Our target is the thioredoxin domain of a peroxiredoxin, a peroxide-reducing enzyme, from Aquifex aeolicus.

Its sequence is: PRLGEPAPAFEAQTTFGPVKFPDDFKGQWVVLFSHPADFTPVCTTEFVAFAKNYEEFKKRNVQLIGLSVDSNFSHIAWVMNIKEKFGIEIPFPIIADHNMEVAKKYGMIHPAQSTTFTVRALFVIDDKGILRAMIYYPLTTGRNIREVIRLVDALQT

We start from this minibinder: SPLTEEEREDAEEELRYMIKAYEMYRDMREKYRRLVRRHHNPEYAHILAKAKANIPEAEREIARYRRMLANQ

Co-folded model of the target and the binder:
Amino acid sequence: PRLGEPAPAFEAQTTFGPVKFPDDFKGQWVVLFSHPADFTPVCTTEFVAFAKNYEEFKKRNVQLIGLSVDSNFSHIAWVMNIKEKFGIEIPFPIIADHNMEVAKKYGMIHPAQSTTFTVRALFVIDDKGILRAMIYYPLTTGRNIREVIRLVDALQT
Amino acid sequence: SPLTEEEREDAEEELRYMIKAYEMYRDMREKYRRLVRRHHNPEYAHILAKAKANIPEAEREIARYRRMLANQ
């Protein structure tokens, strides 16, 4: 997808049940972000950071949506173990994109990084469903949540 | 280059969370060993394998953050 164009529509299963994008999120901004794999250390601390800052996203009318190619069983087990150990609930849906349908629509598969896992991609989509920003990180580098919040603020101004 | 105060605080927080992740994998290794023995569910075996593989990865990340902080 390209900046300033409608973000690709999709239907997907998530940890919160099925979703239809953009229909289920009209009137909200969406931050859709992918991670390479459940359970890994960088992904775990990253998800903890997103969860800890969830209220900052809510204040800005932003719905977080995670994604990886892992199964919904894996996502649920991961979320439950994070809650058990960190005492932190993951308060946003995680897409189980096992067939890579959404990942391909959004260009989250970069073959030089992996042919079977998503890169660390992040998409800021406004309340009209328009793609406003895209960030791509390699598999090994976690995202700075303060920078994501700063970006949202800049775009909403 | 030296870390700013904010960068140091961020690294310290990340180290704390990485230690918790390490502890989580060790707890999961024990929990999922029991689940695999009791149940015939390949998902439990997959999670057990991930927990085992992630222990040394978490150890490497912990060591990395400890080195980063010690050099300041």

The site offers nonpolar surface at Phe39, Pro41, Phe73 and Phe86, polar groups at Thr45 and Asn81, and positive charges at Lys52, Lys85 and Arg146. The binder meets it with two helices. Every structure and outcome here is computed, not measured.

Our first candidate changes binder tyrosine 32 to isoleucine, and is predicted to attach far less firmly than the starting design. This first-helix tyrosine hydrogen-bonds to the target's Asn81, which isoleucine cannot do. The variant has no reliable modelled placement, however, so that explanation is tentative.

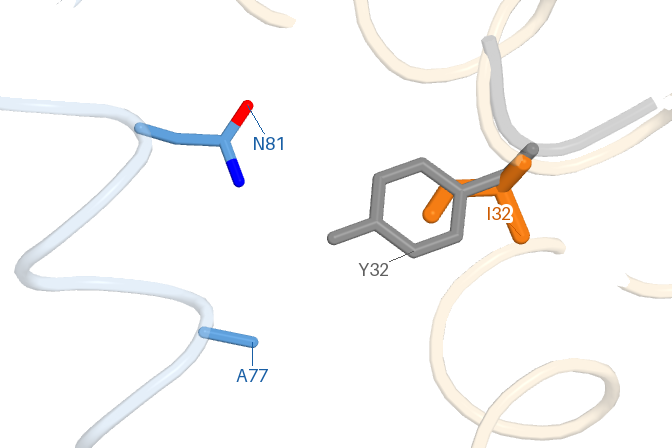
Tyrosine 32 to isoleucine near Ala77 and Asn81, with the old side chain gray, the new one orange and target residues blue. Throughout, dashed lines are the polar contacts of just the one model drawn; the description keeps to bonds found in a majority of the models.

The variant taking methionine 24 to arginine is expected to bind much more weakly than the best design so far. The methionine rests against the target's Asn81, Ile82 and Lys85. A positive charge may be unwelcome there, though again the placement is uncertain.

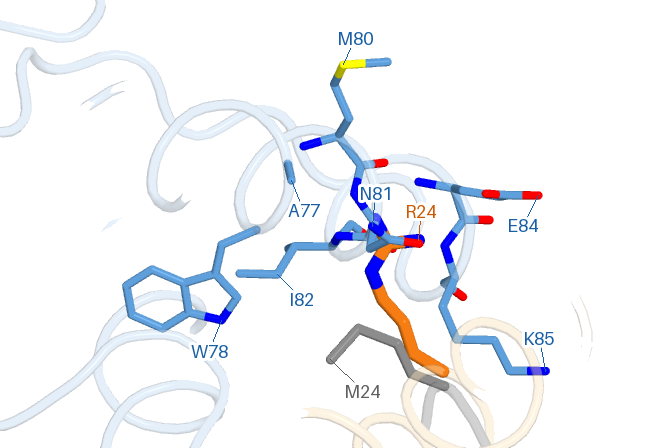
Methionine 24 to arginine, laid onto the earlier design's pose, near Asn81, Ile82 and Lys85.

Changing glutamate 6 to aspartate and methionine 24 to isoleucine is predicted to be strongly unfavorable. One change shortens a salt-bridge partner of the target's Arg146, and the other replaces a flexible side chain with a branched one. No dependable complex emerges, and we cannot separate their effects.

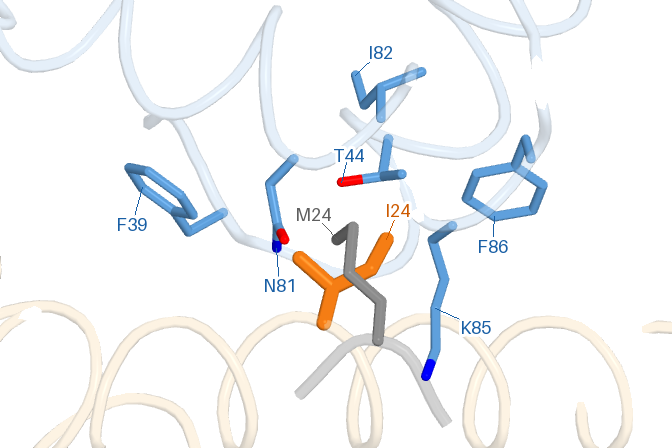
Methionine 24 to isoleucine near Asn81, Ile82 and Lys85.

With glutamate 13 changed to aspartate and lysine 20 to glutamate, the binder is predicted to attach less firmly. Position 20 still touches the target's Phe86, but the shorter Asp13 loses its salt bridge to Lys52. The binder's Tyr17 also loses its hydrogen bond to Lys52 and its contact with Phe86.

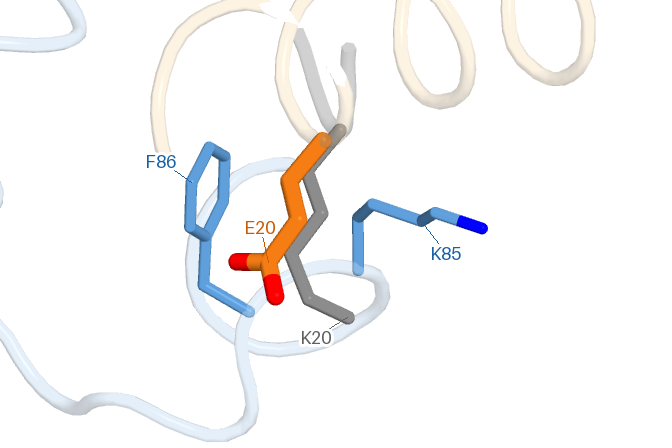
Lysine 20 to glutamate beside Lys85 and Phe86.

The tyrosine 17 to phenylalanine variant is expected to bind far more weakly. The ring still lies against the target's Thr45, Val48, Lys52 and Phe86, but without the hydroxyl it cannot hydrogen-bond to Lys52. That polar link seems to matter.

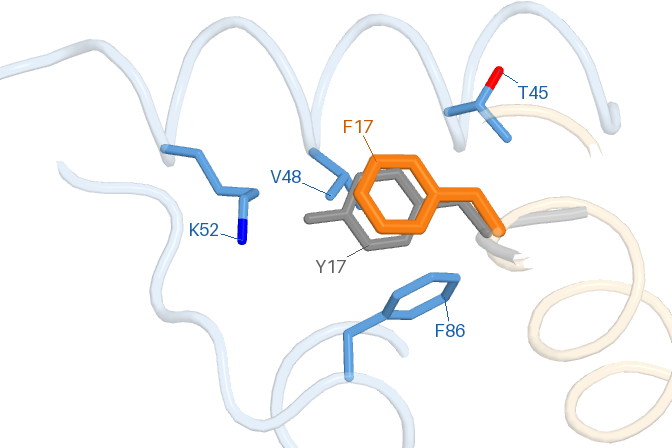
Tyrosine 17 to phenylalanine among Thr45, Val48, Lys52 and Phe86.

Glutamate 23 to alanine is computed to be very unfavorable. Alanine still touches the target's Lys85, but the salt bridge goes, as does the binder's Tyr32 bond to Asn81. We cannot tell whether either loss is the cause.

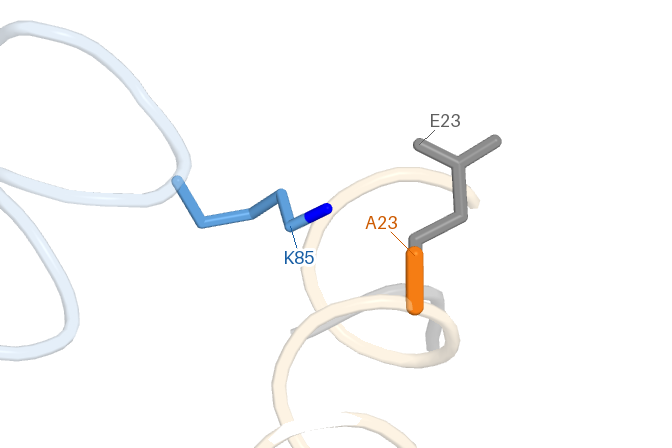
Glutamate 23 to alanine beside Lys85.

Carrying tyrosine 25 to phenylalanine and lysine 31 to glutamate, the binder is predicted to hold less firmly. Phe25 gives up hydrogen bonding to the backbone of the target's Phe39 and Thr40, while packing against both and Pro41. Lys31 bonds to Asn81 and pairs with Glu84, whereas Glu31 puts like charges together, a plausible cost. Tyr32 loses its bond too.

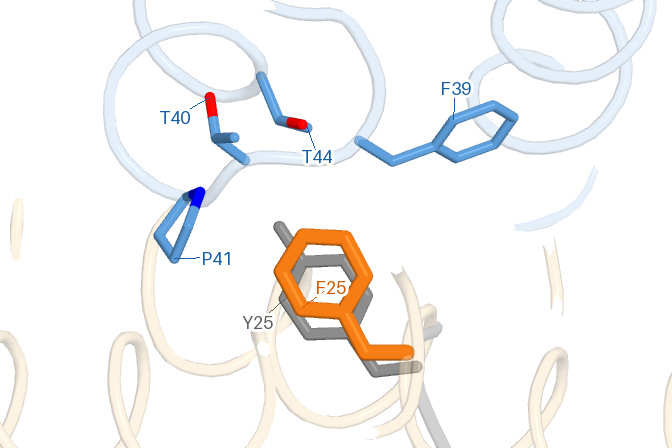
Tyrosine 25 to phenylalanine beside Phe39, Thr40 and Pro41.

The variant combining tyrosine 25 to phenylalanine with glutamate 61 to tyrosine is predicted to bind more strongly. Phe25 packs as in the last candidate. On the second helix, Glu61 only grazes the target's Val42, while tyrosine covers Pro41 and Val42. The binder also gains contacts from Ala21 to Thr44, Asn54 to Thr40, and Lys50 to the Asp38 backbone. Closer packing may explain the gain, though neither change can claim it alone. We carry both forward in a new best design so far.

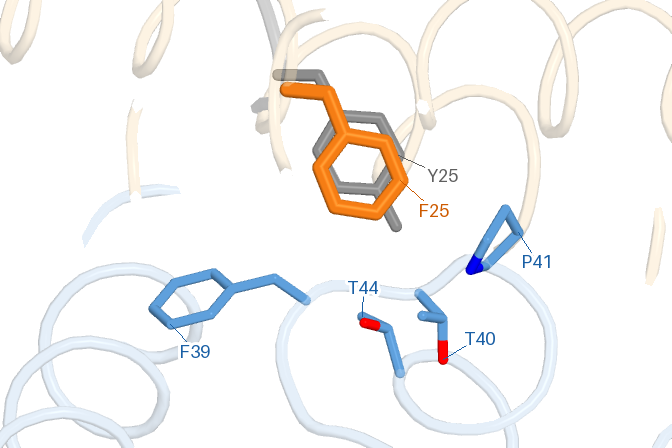
Tyrosine 25 to phenylalanine with Phe39, Thr40, Pro41 and Thr44.

Glutamate 23 to aspartate with tyrosine 61 to glutamine is roughly neutral for predicted binding, and we keep neither. Gln61 retains the target's Val42 but leaves Pro41, so the ring looks dispensable. Asp23 touches Lys85 without a salt bridge, which suggests that losing this bridge does not fully explain the alanine result.

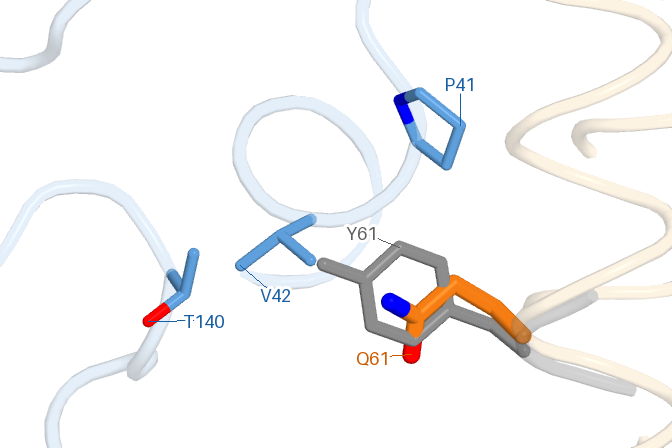
Tyrosine 61 to glutamine near Pro41 and Val42.

With glutamate 14 changed to proline and glutamate 43 to aspartate, the binder is expected to attach far less firmly. Their hydrogen bonds to the target's Thr45 and Ser71, respectively, disappear, although Asp43 still meets Phe73. Proline lacks a backbone amide hydrogen and may also distort the first helix.

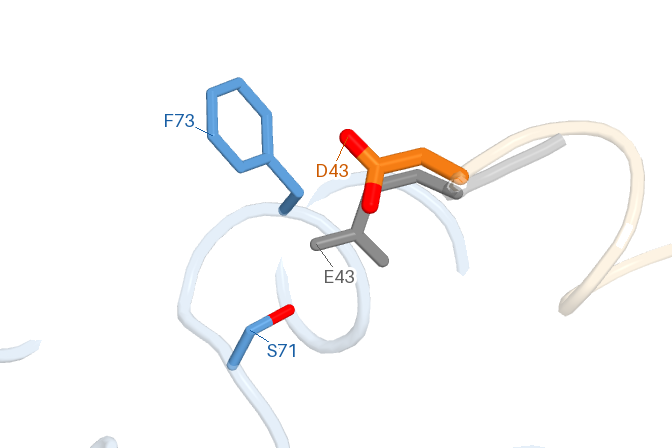
Glutamate 43 to aspartate near Ser71 and Phe73.

The tyrosine 17 to aspartate variant is predicted to bind more strongly. Aspartate gives up the target's Val48, keeps Thr45 and Phe86, and turns the hydrogen bond with Lys52 into a salt bridge. Taken with the phenylalanine result, this suggests that a partner for Lys52 matters more than a ring. Asp17 joins the best design so far.

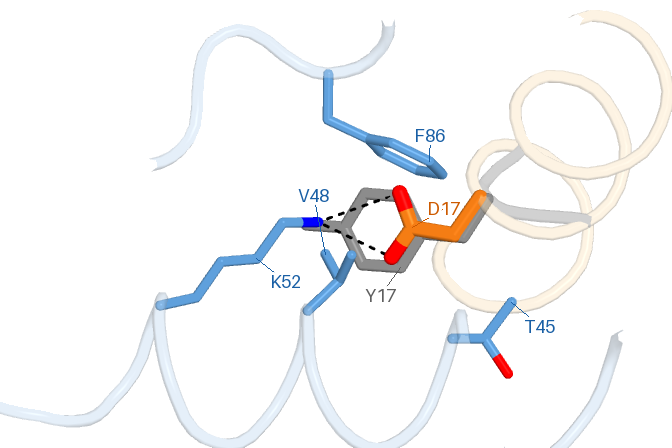
Tyrosine 17 to aspartate among Thr45, Val48, Lys52 and Phe86.

Lysine 50 to glutamate is neutral in the prediction, so lysine stays. It bonds to the backbone of the target's Asp38 and leans on Phe39, while glutamate only brushes that loop. Those contacts appear expendable.

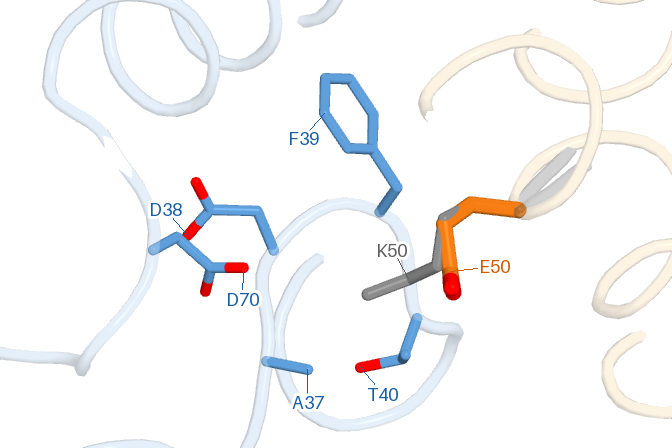
Lysine 50 to glutamate near Asp38, Phe39 and Thr40.

Carrying glutamate 6 to arginine and alanine 51 to valine, the binder is expected to attach about as firmly, and neither is kept. Arg6 still touches the target's Arg146 but trades a salt bridge for like charges, while Val51 adds contact with Phe39. The effects could cancel, or both could be small.

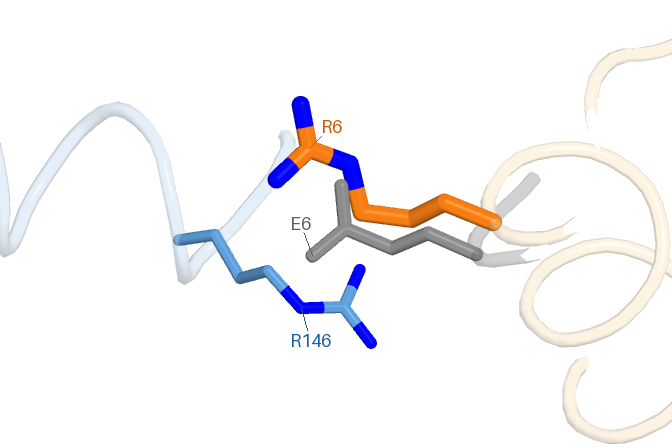
Glutamate 6 to arginine beside Arg146.

The histidine 39 to tyrosine variant is predicted to bind on par with the best design so far, which stands. Neither side chain makes lasting contact with the target from this binder loop.

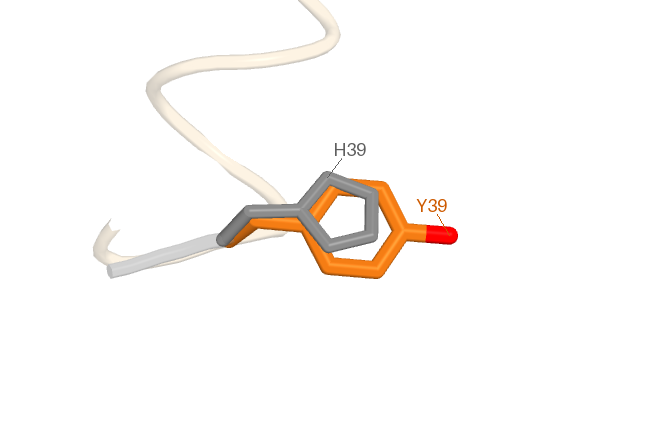
Histidine 39 to tyrosine, with no target residue close enough to draw.

Aspartate 10 to leucine with phenylalanine 25 to methionine is predicted to be unfavorable. Leu10 loses the salt bridge to the target's Arg146 and just grazes Asn144. Met25 keeps Thr40 and Pro41 but misses Phe39. The binder's Glu14 also leaves Thr45, and Asn54 loses its bond to the Phe39 backbone. Either change could be responsible.

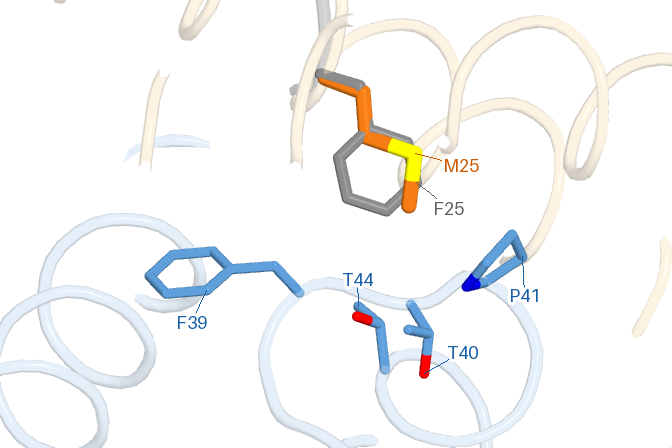
Phenylalanine 25 to methionine beside Phe39, Thr40 and Pro41.

With methionine 24 changed to glutamine and methionine 28 to aspartate, the binder is computed to hold far less firmly. Gln24 loses the target's Ile82, and Asp28 loses Phe39 while gaining a hydrogen bond to Asn81. The binder's Lys31 and Tyr32 lose their polar links, though Lys20 now touches Lys85. Polar side chains probably cover this patch poorly.

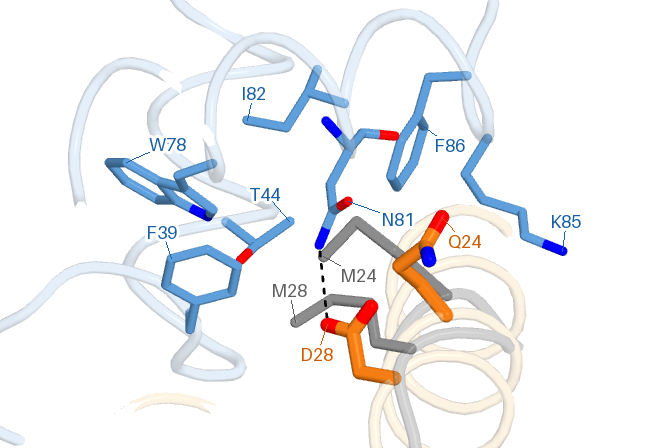
Methionine 24 to glutamine and methionine 28 to aspartate near Phe39, Asn81, Ile82 and Lys85.

The variant with glutamate 6 to arginine alone is expected to match the best design so far, and is set aside. Like charges again replace the bridge to the target's Arg146. So Val51 was apparently hiding no penalty earlier, perhaps because position 6 sits at the interface's edge.

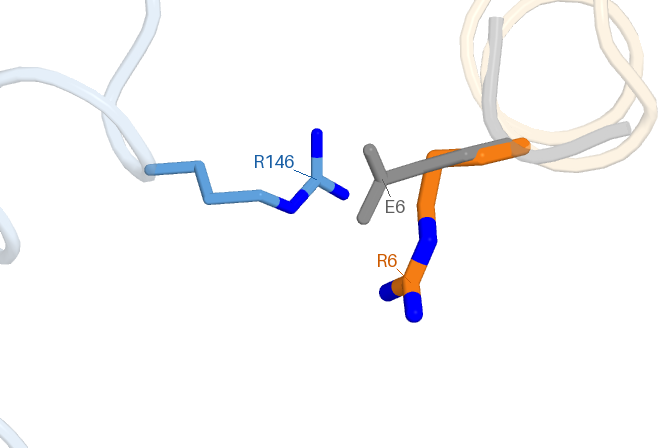
Glutamate 6 to arginine next to Arg146.

Glutamate 43 to arginine with alanine 51 to valine is neutral for modelled binding, and is not kept. Arg43 retains the target's Phe73 but loses the Ser71 hydrogen bond, and Val51 again reaches Phe39. The binder's Tyr32 loses its Asn81 bond without evident cost, so that bond alone is unlikely to explain the isoleucine result.

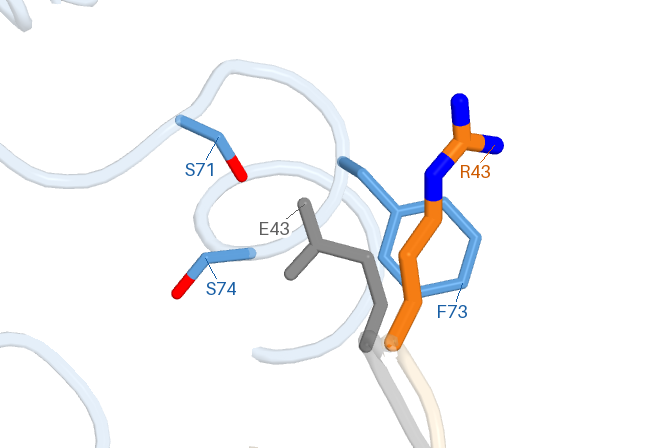
Glutamate 43 to arginine near Ser71, Phe73 and Ser74.

The best design overall carries tyrosine 17 to aspartate, tyrosine 25 to phenylalanine and glutamate 61 to tyrosine. It is predicted to bind far better than the start, with a confidently modelled interface.

Its sequence is: SPLTEEEREDAEEELRDMIKAYEMFRDMREKYRRLVRRHHNPEYAHILAKAKANIPEAERYIARYRRMLANQ

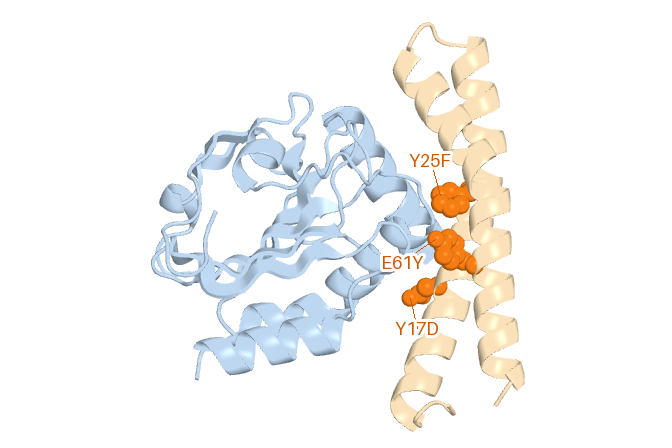
The final complex, with the target pale blue, the binder pale orange and the changed side chains as orange spheres.

So what does this target want? The predictions favor acidic partners for its Lys52, from binder Glu13 and especially Asp17. They favor nonpolar cover over its Phe39, Pro41 and Ile82, supplied by binder Met24, Phe25 and Met28, with Tyr61 or glutamine reaching Val42. They also support keeping an acid at position 23 near the target's Lys85, Lys31 by Glu84, Tyr32 by Asn81 and, less certainly, Asp10 by Arg146 and Glu14 by Thr45.

Binder positions 6, 39, 43, 50 and 51 tolerate at least some substitution. The predictions argue against a purely nonpolar ring at 17, alanine at 23 and isoleucine at 32. From paired changes, they also caution against proline in the first helix, an acid facing the target's Glu84, and polar replacements for the two interface methionines.